# An antibody Fv against a plant ubiquitin-like protein

The target is a ubiquitin-like domain-containing protein from the monkeyflower Erythranthe guttata, and the sequence used may be only one domain of it. The binder is an antibody Fv, numbered sequentially along each chain.

Target: MAAAGAQRVKEEKSEIIILNIQYNETGGQKYSFSTFTDVPLKEIFRKFCNNQDLIYGSIRFMIDGDRIRETQTPRDLKLEDGDLIDAFNDQIGGGCW

Starting design: VH: QVQLVQSGAEVKKPGSSVKVSCKVSGGSFDDYAINWVRQAPGQGLEWMGRIISGLGTANYAQKFQGRVTITADESTSTAYMELSSLRSEDTAVYYCARISFYKDEEIWGQGTMVTVSS VL: DIQMTQSPSSLSASVGDRVTITCQASQDIRIFLNWYQHKPGKAPNLLISDLLNRQTGVPSRFSGSGSGTHFTFTISSLQPEDIATYYCQHLKSVDNYTFGQGTKLEIK

A model of the two together, with the target as the first chain:
Amino acid sequence: MAAAGAQRVKEEKSEIIILNIQYNETGGQKYSFSTFTDVPLKEIFRKFCNNQDLIYGSIRFMIDGDRIRETQTPRDLKLEDGDLIDAFNDQIGGGCW
Amino acid sequence: QVQLVQSGAEVKKPGSSVKVSCKVSGGSFDDYAINWVRQAPGQGLEWMGRIISGLGTANYAQKFQGRVTITADESTSTAYMELSSLRSEDTAVYYCARISFYKDEEIWGQGTMVTVSS
Amino acid sequence: DIQMTQSPSSLSASVGDRVTITCQASQDIRIFLNWYQHKPGKAPNLLISDLLNRQTGVPSRFSGSGSGTHFTFTISSLQPEDIATYYCQHLKSVDNYTFGQGTKLEIK
């Protein structure tokens, strides 16, 4: 048995995946972004907002009904290649009824 | 107007280390990756590793694992690549490159010649 | 590790010719492939990212195609300024980014 107890558990390797952002304001059009599994999702969210001429803080990003925090990574959320993220205008306060 | 300015050429003896700097001017350090690539005389391009700005986490090519350390100083917008236990085959031009995540833009430093010999 | 096999190693062509360079990956890398141009005395220059994305300022005569394990880079009409060494690079896993060995392109 090699000296397995002498080495720390290795971290998961960073991989590149494609995620899709679906934006209600454009009729649900999807926009694809490549990202790394260990990089905060804010990177592609900033790219999305820049491409759409939007203010970064004005958009809420959601997956499966849960709001994504900008510091979370694809690894934290267990996202897989091809997964869909929903984008909504945040400043409208939608859900107040 | 983003520029990457690398430190000057170095001559090193075998067994020593070299630390090459790569200063990013005219942009936020938080929005990109810094990659390190080298080319030995008469050879192809060789990827060494990268660091994501703002995170401090680095990834290395397995060939260089254990000999290369890539770091960043956010206060000075400068990335560093240190290669230890130098050999003559480490003689190469070393490049840094910035890859913007939210702009489709890749900008290279001017290269740093590192010569390892007696 | 993902191996990148680039061919040919060198190529000589005339101005106006269509030039084709191929890369083959040892594993499926989907679209995660870049093409670089490297001229002597200059830093490498990214031409095409993620298979099809031509970078700003890159002439339309440069294009990429393929998927999975087989990729093609094309110059539709060779110009004198295209003398360079061209490289593919896979980006499937950041720990194992690997360049192909390069294709040296010369004008007859």
């Amino acid at each position: 048995m090699a000296a397995a107890g002498a080495q720390r558990v290795k971290e998961e390797k960073s991989e590149i995946i494609i995620l899709n952002i679906q934006y209600n304001e454009t009729g649900g059009q999807k926009y694809s972004f490549s990202t790394f599994t260990d990089v905060p999702l804010k990177e592609i969210f900033r790219k999305f907002c820049n491409n759409q001429d939007l203010i970064y803080g004005s958009i809420r990003f959601m997956i499966d009904g849960d709001r994504i925090r900008e510091t979370q990574t694809p690894r934290d959320l267990k996202l897989e290649d091809g997964d869909l993220i929903d984008a909504f205008n945040d400043q409208i306060g939608g859900g107040c009824w | 107007q983003v520029q990457l300015v690398q430190s000057g050429a170095e001559v090193k003896k075998p067994g020593s280390s070299v630390k090459v700097s790569c200063k990013v001017s005219g942009g936020s350090f938080d929005d990109y990756a810094i990659n390190w690539v080298r080319q030995a005389p008469g050879q192809g391009l060789e990827w060494m590793g990268r660091i994501i700005s703002g995170l401090g986490t680095a990834n290395y090519a397995q060939k260089f694992q254990g000999r290369v350390t890539i770091t960043a100083d956010e206060s000075t917008s400068t990335a560093y690549m240190e290669l230890s236990s130098l050999r003559s085959e480490d003689t190469a031009v070393y490049y840094c490159a910035r890859i913007s995540f939210y702009k489709d833009e890749e900008i290279w430093g001017q290269g740093t010649m590192v010569t390892v010999s007696s | 590790d993902i191996q990148m096999t680039q061919s040919p190693s060198s190529l000589s062509a005339s101005v106006g010719d269509r030039v084709t360079i191929t890369c083959q990956a040892s594993q499926d890398i989907r679209i995660f492939l870049n093409w670089y141009q490297h001229k002597p005395g200059k830093a490498p220059n990214l031409l095409i990212s993620d298979l099809l994305n031509r970078q700003t300022g890159v002439p339309s005569r440069f294009s990429g195609s393929g998927s999975g394990t087989h990729f093609t880079f094309t110059i539709s009409s060779l110009q004198p300024e295209d003398i360079a060494t061209y490289y593919c690079q896979h980006l499937k896993s950041v720990d194992n980014y690997t360049f192909g060995q390069g294709t040296k392109l010369e004008i007859k």

The site on the target spans a charged loop from Lys10 to Glu15, strand residues Ile16 to Ile18, Ser34 and Phe36, a loop from Asp38 to Pro40, a helix face from Lys42 to Asn50, and the outlying Asp81. Each round mutates the best design so far, called the template, and is judged against it. All structures and effects are predictions from a model, and none has been checked by experiment.

Round 1. Heavy-chain Asp31Thr/Ile52Leu improves predicted binding. Heavy-chain Asp31 forms a salt bridge with target Arg46 but lies close to the like charge of target Glu43. Threonine gives up both interactions, packing against target Pro40 and Glu43 and hydrogen bonding to the latter through side chain and backbone. Leucine at heavy-chain 52 keeps the contact with target Val39 and adds Asp38. Relief of repulsion and fuller packing may both contribute. The double mutant becomes the template.

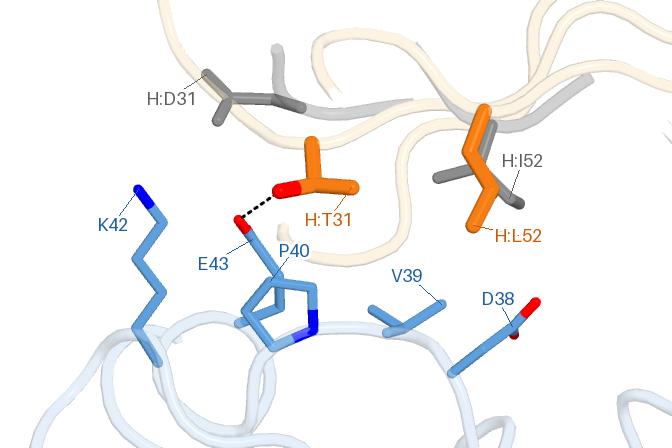
Heavy-chain Asp31Thr/Ile52Leu beside target Asp38, Val39, Pro40 and Glu43, with old side chains gray, new ones orange and target residues blue. Here and below, any dashes link polar atoms that lie close in one sampled model; the description keeps to bonds found in a majority of the models.

Round 2. Heavy-chain Tyr102Asp with light-chain Lys92Glu has a strongly negative predicted effect. In the template, heavy-chain Tyr102 rests against target Arg46 and Lys47, while light-chain Lys92 grazes target Glu15 and Ile16. The variant cannot be placed reliably, so its contacts are unknown. Loss of the aromatic surface could be responsible, as could a new acid near target Glu15.

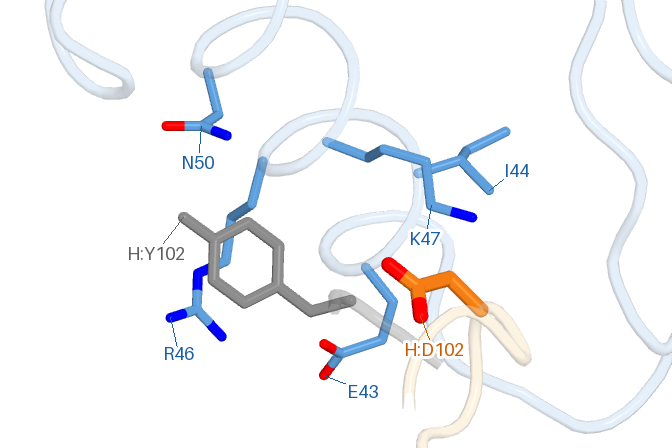
Heavy-chain Tyr102Asp with target Arg46, Lys47 and Asn50.

Round 3. Heavy-chain Thr31Leu reduces predicted binding. Leucine still packs against target Glu43, but the hydrogen bonds to that residue and the contact with target Pro40 disappear. This single mutation suggests that a small hydroxyl-bearing side chain suits a neighboring carboxylate better than a larger hydrocarbon does. Threonine stays.

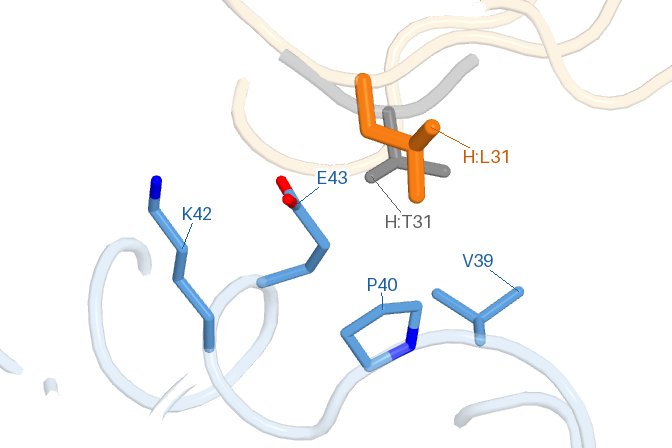
Heavy-chain Thr31Leu beside target Pro40 and Glu43.

Round 4. With heavy-chain Ala58Lys and light-chain Asp95Tyr, predicted binding is essentially unchanged. Tyrosine keeps the aspartate's packing against target Lys13 but loses its salt bridge. The new lysine brushes target Glu11 and Glu12, where alanine makes no lasting contact. Nearby, heavy-chain Thr57 and Asn59 gain contacts with target Glu12, and light-chain Val94 with target Lys13. However, that valine loses its backbone hydrogen bond to target Ser14, and light-chain Tyr97 leaves target Phe36. Gains and losses appear to cancel, and the template is kept.

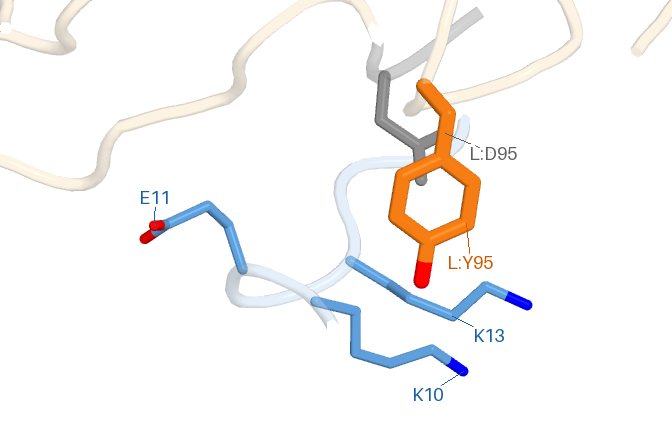
Light-chain Asp95Tyr near target Lys10, Glu11 and Lys13.

Round 5. Heavy-chain Arg50His sharply reduces predicted binding. The arginine forms a salt bridge with target Asp38 and a hydrogen bond with target Ser14, and its replacement alone leaves the model without a dependable complex. Histidine is shorter and mostly uncharged at neutral pH, so it probably cannot reproduce the reach and charge of the guanidinium group.

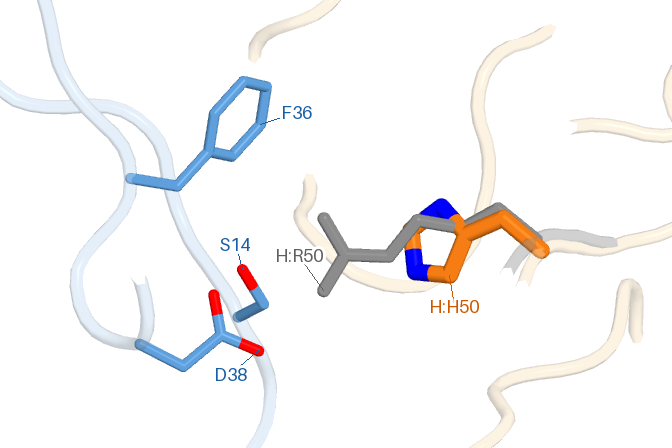
Heavy-chain Arg50His with target Ser14, Phe36 and Asp38.

Round 6. For light-chain Arg30Pro/Tyr97Lys, the predicted effect is strongly negative, and the binding mode becomes uncertain. Proline cannot replace the arginine's salt bridge to target Asp81 and may constrain the loop. Lysine puts a charge where the tyrosine lies against the nonpolar ring of target Phe36. Either change could account for the result.

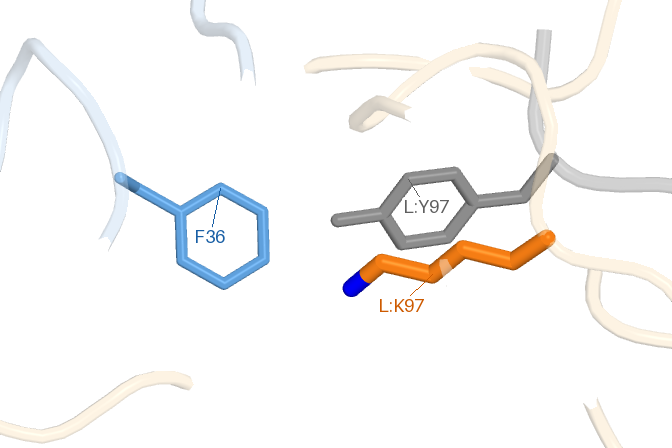
Light-chain Tyr97Lys beside target Phe36.

Round 7. Heavy-chain Phe29Ile with light-chain Asp95Trp greatly reduces predicted binding, leaving no reliable arrangement of the partners. Tryptophan removes the salt bridge to target Lys13, but so does tyrosine in round 4, at no net cost. The larger indole may fit poorly, or heavy-chain Phe29, which has no steady contact with the target, may be needed to support its own loop.

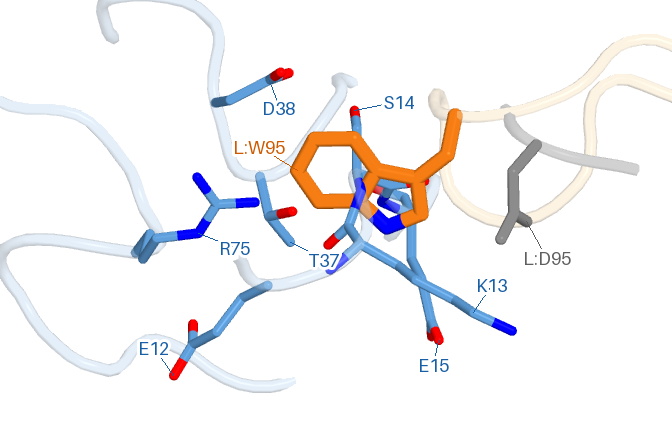
Light-chain Asp95Trp with target Glu12, Lys13, Ser14 and Glu15.

Round 8. Light-chain Ser93Tyr/Val94Asp reduces predicted binding by a large margin. In the template, the serine only skims target Lys13 and Ser14, whereas the valine packs against target Ser14 and Phe36 and shares a backbone hydrogen bond with the former. No trustworthy complex emerges. Burying a carboxylate against a phenyl ring is a plausible cost, though the tyrosine could also crowd the interface.

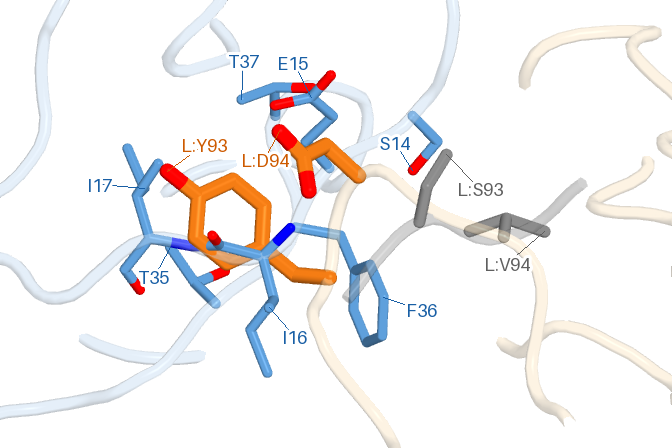
Light-chain Ser93Tyr/Val94Asp with target Ser14, Glu15, Ile16 and Phe36.

Round 9. The predicted effect of heavy-chain Tyr102Asp with light-chain Arg30Lys is strongly negative, with no dependable placement. Lysine retains the charge that pairs with target Asp81, although its reach is shorter. Aspartate might seem suited to target Arg46 and Lys47, but the tyrosine packs against them, and a short acid offers little surface for that. The recurrence from round 2 casts suspicion on the aspartate without isolating it.

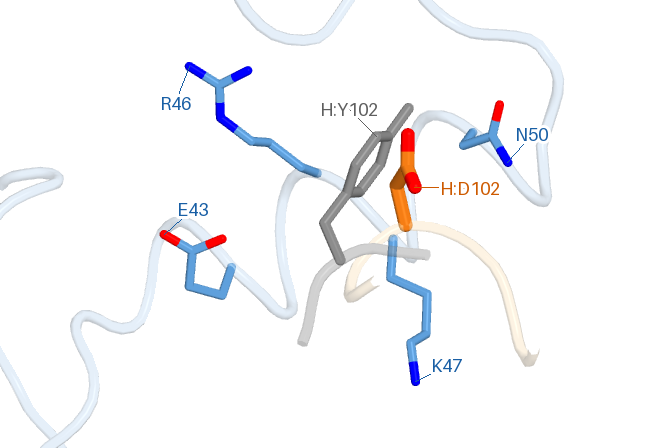
Heavy-chain Tyr102Asp beside target Glu43, Arg46, Lys47 and Asn50.

Round 10. Heavy-chain Thr31Leu/Arg50Ser greatly reduces predicted binding, and the model cannot settle on a complex. The leucine is already unfavorable alone, where it loses the hydrogen bonds to target Glu43. The further decline probably reflects the serine, which has neither the length nor the charge to form the arginine's salt bridge with target Asp38.

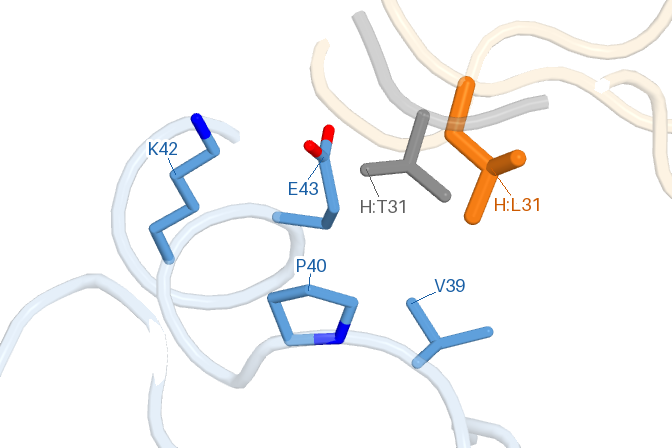
Heavy-chain Thr31Leu near target Val39, Pro40 and Glu43.

Round 11. With heavy-chain Phe101Arg and light-chain Arg30Lys, predicted binding is sharply reduced and the interface is unresolved. The phenylalanine sits against target Phe36, Val39 and Glu43, and its backbone hydrogen bonds to target Lys47. Arginine could in principle pair with the glutamate, but it brings charge into a largely nonpolar patch. The lysine may also pair less well with target Asp81, so the cause remains ambiguous.

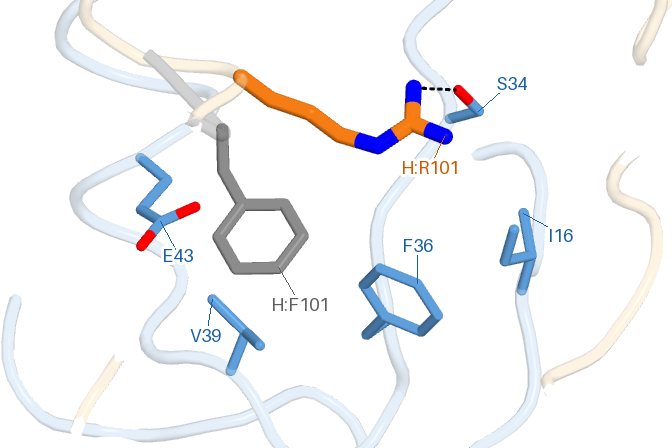
Heavy-chain Phe101Arg with target Phe36, Val39 and Glu43.

Round 12. Heavy-chain Asp30Phe/Thr31Ser has a large negative predicted effect, and the variant's position on the target is uncertain. In the template, heavy-chain Asp30 forms a salt bridge with target Arg46, despite lying near target Glu43. Phenylalanine removes the attraction along with the repulsion. Serine keeps a hydroxyl but lacks the methyl group that may help threonine pack against target Pro40.

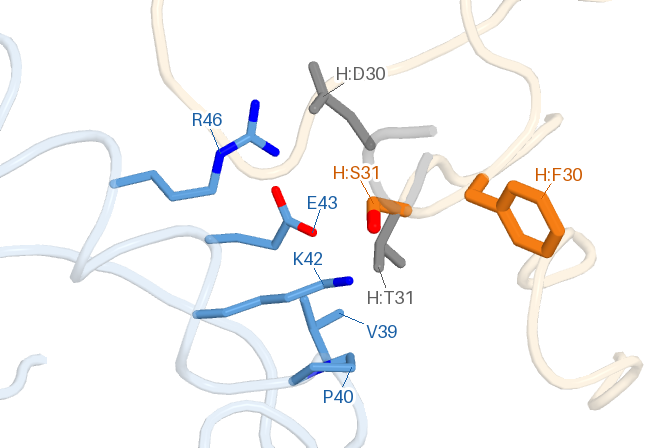
Heavy-chain Asp30Phe/Thr31Ser beside target Pro40, Glu43 and Arg46.

Round 13. Heavy-chain Thr31Val/Tyr102Asp strongly reduces predicted binding and yields no reliable structure. Valine matches threonine in shape but has no hydroxyl to offer target Glu43, while aspartate again removes the ring lying against target Arg46 and Lys47. Since the aspartate also fares badly with other partners, this round says little about valine itself.

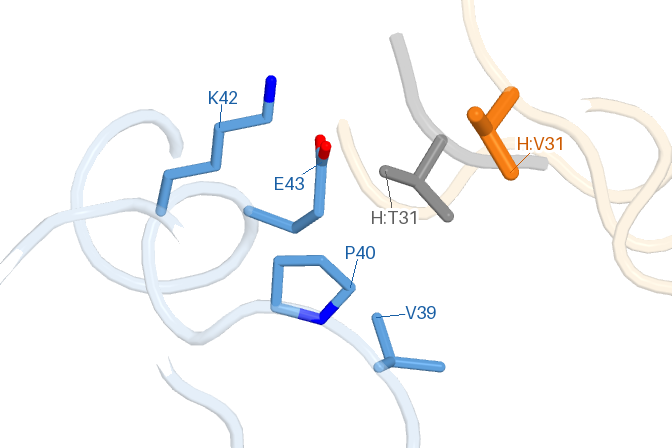
Heavy-chain Thr31Val near target Pro40, Lys42 and Glu43.

Round 14. Light-chain Ser93Thr leaves predicted binding about the same. The serine's glancing contacts with target Lys13 and Ser14 give way to no persistent contact at all. Those contacts evidently contribute little, and the position tolerates this small change. The template keeps serine.

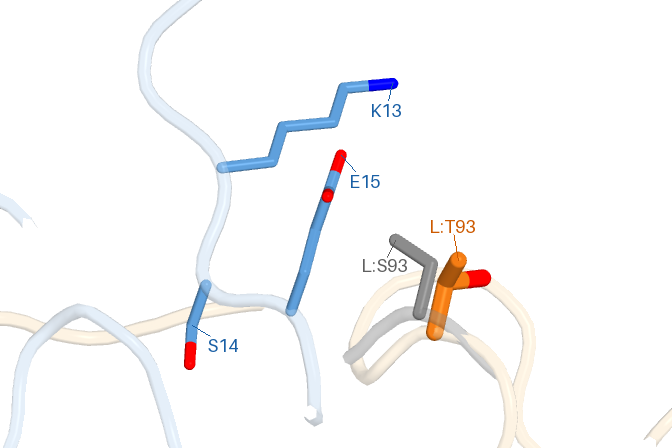
Light-chain Ser93Thr with target Lys13, Ser14 and Glu15.

Round 15. For heavy-chain Asp30Ala/Phe101Val, predicted binding is greatly reduced, with no well-defined complex. Alanine cannot form the salt bridge to target Arg46. Valine remains hydrophobic but is probably too small to span target Phe36, Val39 and Glu43 as the phenyl ring does. The two losses cannot be separated.

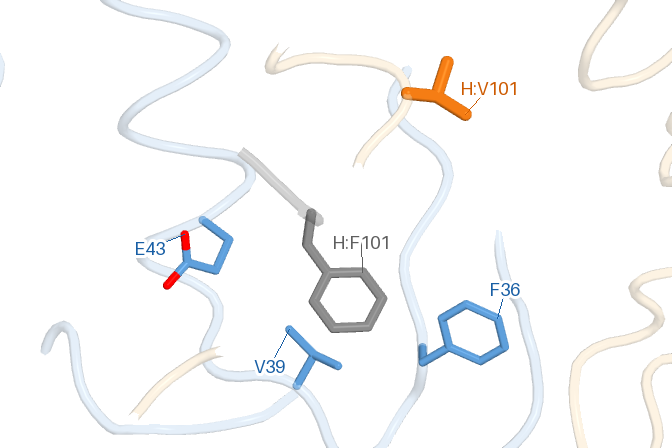
Heavy-chain Phe101Val beside target Phe36, Val39 and Glu43.

Round 16. Heavy-chain Ile99Phe greatly improves predicted binding. Neither side chain makes a steady contact with the target, so the contacts do not explain the gain. One possibility is that the larger ring packs within the antibody and steadies CDR-H3, the loop that presents heavy-chain Phe101 and Tyr102. This variant becomes the template.

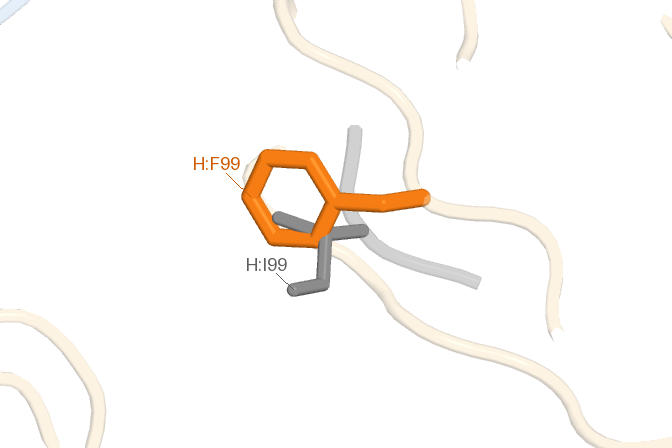
Heavy-chain Ile99Phe, with no target residue close enough to be drawn.

Round 17. Light-chain Ile29Val/Tyr97Gln has a positive predicted effect. Neither residue at light-chain 29 engages the target steadily, and glutamine makes only marginal contact with target Phe36, against which tyrosine packs. The new interactions come from light-chain Lys92, which packs against target Ser14, hydrogen bonds to the backbone of target Glu12 and forms a backbone-to-backbone hydrogen bond with target Glu15. The smaller side chains may let CDR-L3 settle against this loop, though neither can be credited alone. Both enter the template.

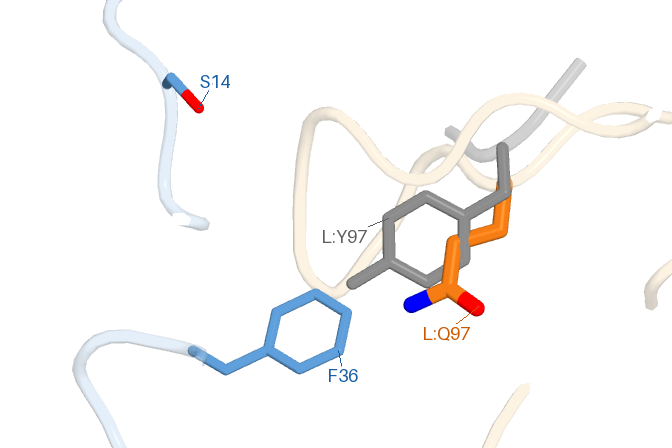
Light-chain Tyr97Gln with target Ser14 and Phe36.

Round 18. Heavy-chain Arg50Lys with light-chain Leu91Tyr sharply reduces predicted binding. The lysine packs against target Phe36 instead of pairing with target Asp38. The tyrosine packs against target Ile16 and hydrogen bonds to target Ser34, where leucine only skims Ile16 and Phe36. Yet the binding orientation shifts: heavy-chain Tyr102 loses target Asn50, and light-chain Lys92 loses contacts with target Glu12 and Ser14. The local gain apparently cannot repay these losses, and the template stands.

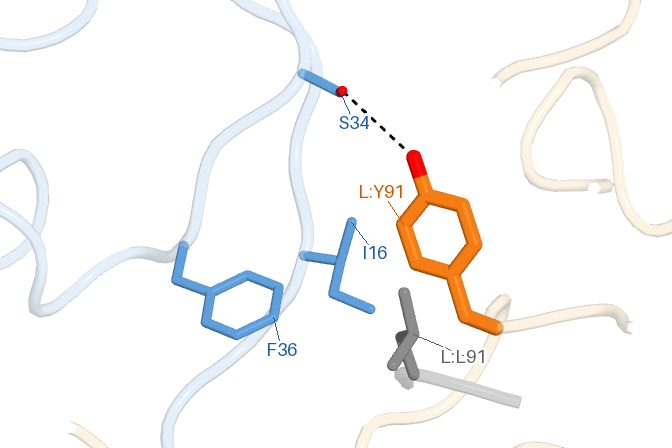
Light-chain Leu91Tyr beside target Ile16, Ser34 and Phe36.

The best design is that of round 17, carrying heavy-chain Asp31Thr/Ile52Leu/Ile99Phe and light-chain Ile29Val/Tyr97Gln. Its predicted binding is greatly improved over the start, and its interface is modelled with confidence.

Final design: VH: QVQLVQSGAEVKKPGSSVKVSCKVSGGSFDTYAINWVRQAPGQGLEWMGRILSGLGTANYAQKFQGRVTITADESTSTAYMELSSLRSEDTAVYYCARFSFYKDEEIWGQGTMVTVSS VL: DIQMTQSPSSLSASVGDRVTITCQASQDVRIFLNWYQHKPGKAPNLLISDLLNRQTGVPSRFSGSGSGTHFTFTISSLQPEDIATYYCQHLKSVDNQTFGQGTKLEIK

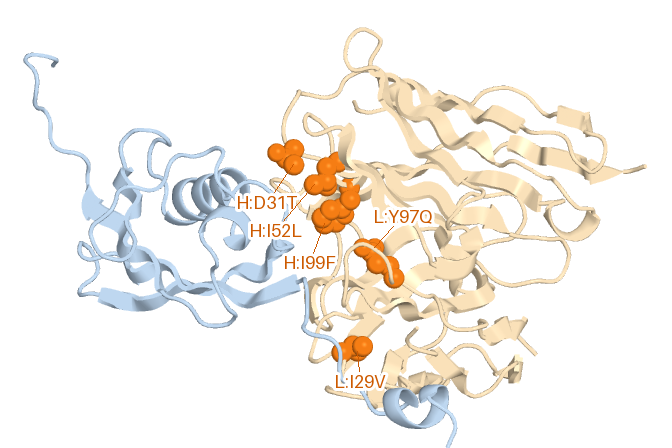
The final complex, with the target pale blue, the binder pale orange and the side chains that differ from the start as orange spheres.

The predictions favor a binder that covers the target's nonpolar surface and meets the surrounding charges precisely. Single mutations give the clearest support to three heavy-chain residues: arginine at 50, paired with target Asp38; threonine at 31, hydrogen bonded to target Glu43; and phenylalanine at 99, which seems to act indirectly. Heavy-chain Leu52 adds packing against target Asp38 and Val39.

Paired mutations suggest keeping aromatic rings at heavy-chain 101, against target Phe36 and Val39, and at 102, along the target helix. They also point to valine at light-chain 94 against target Phe36, and to salt bridges from heavy-chain Asp30 to target Arg46 and from light-chain Arg30 to target Asp81. Light-chain Lys92 engages the target's acidic loop, including a salt bridge to Glu11, in a design with the smaller light-chain Val29 and Gln97. Three contacts persist untested: light-chain Phe32 on target Ile16 to Ile18, light-chain Asp50 with target Ser34, and heavy-chain Asp104 with target Lys47.

The predictions disfavor replacing heavy-chain Arg50 or putting leucine at heavy-chain 31. Less certainly, they disfavor placing charges against target Phe36, exchanging the interface's aromatic rings for short side chains, and gaining a local contact at the expense of the overall fit.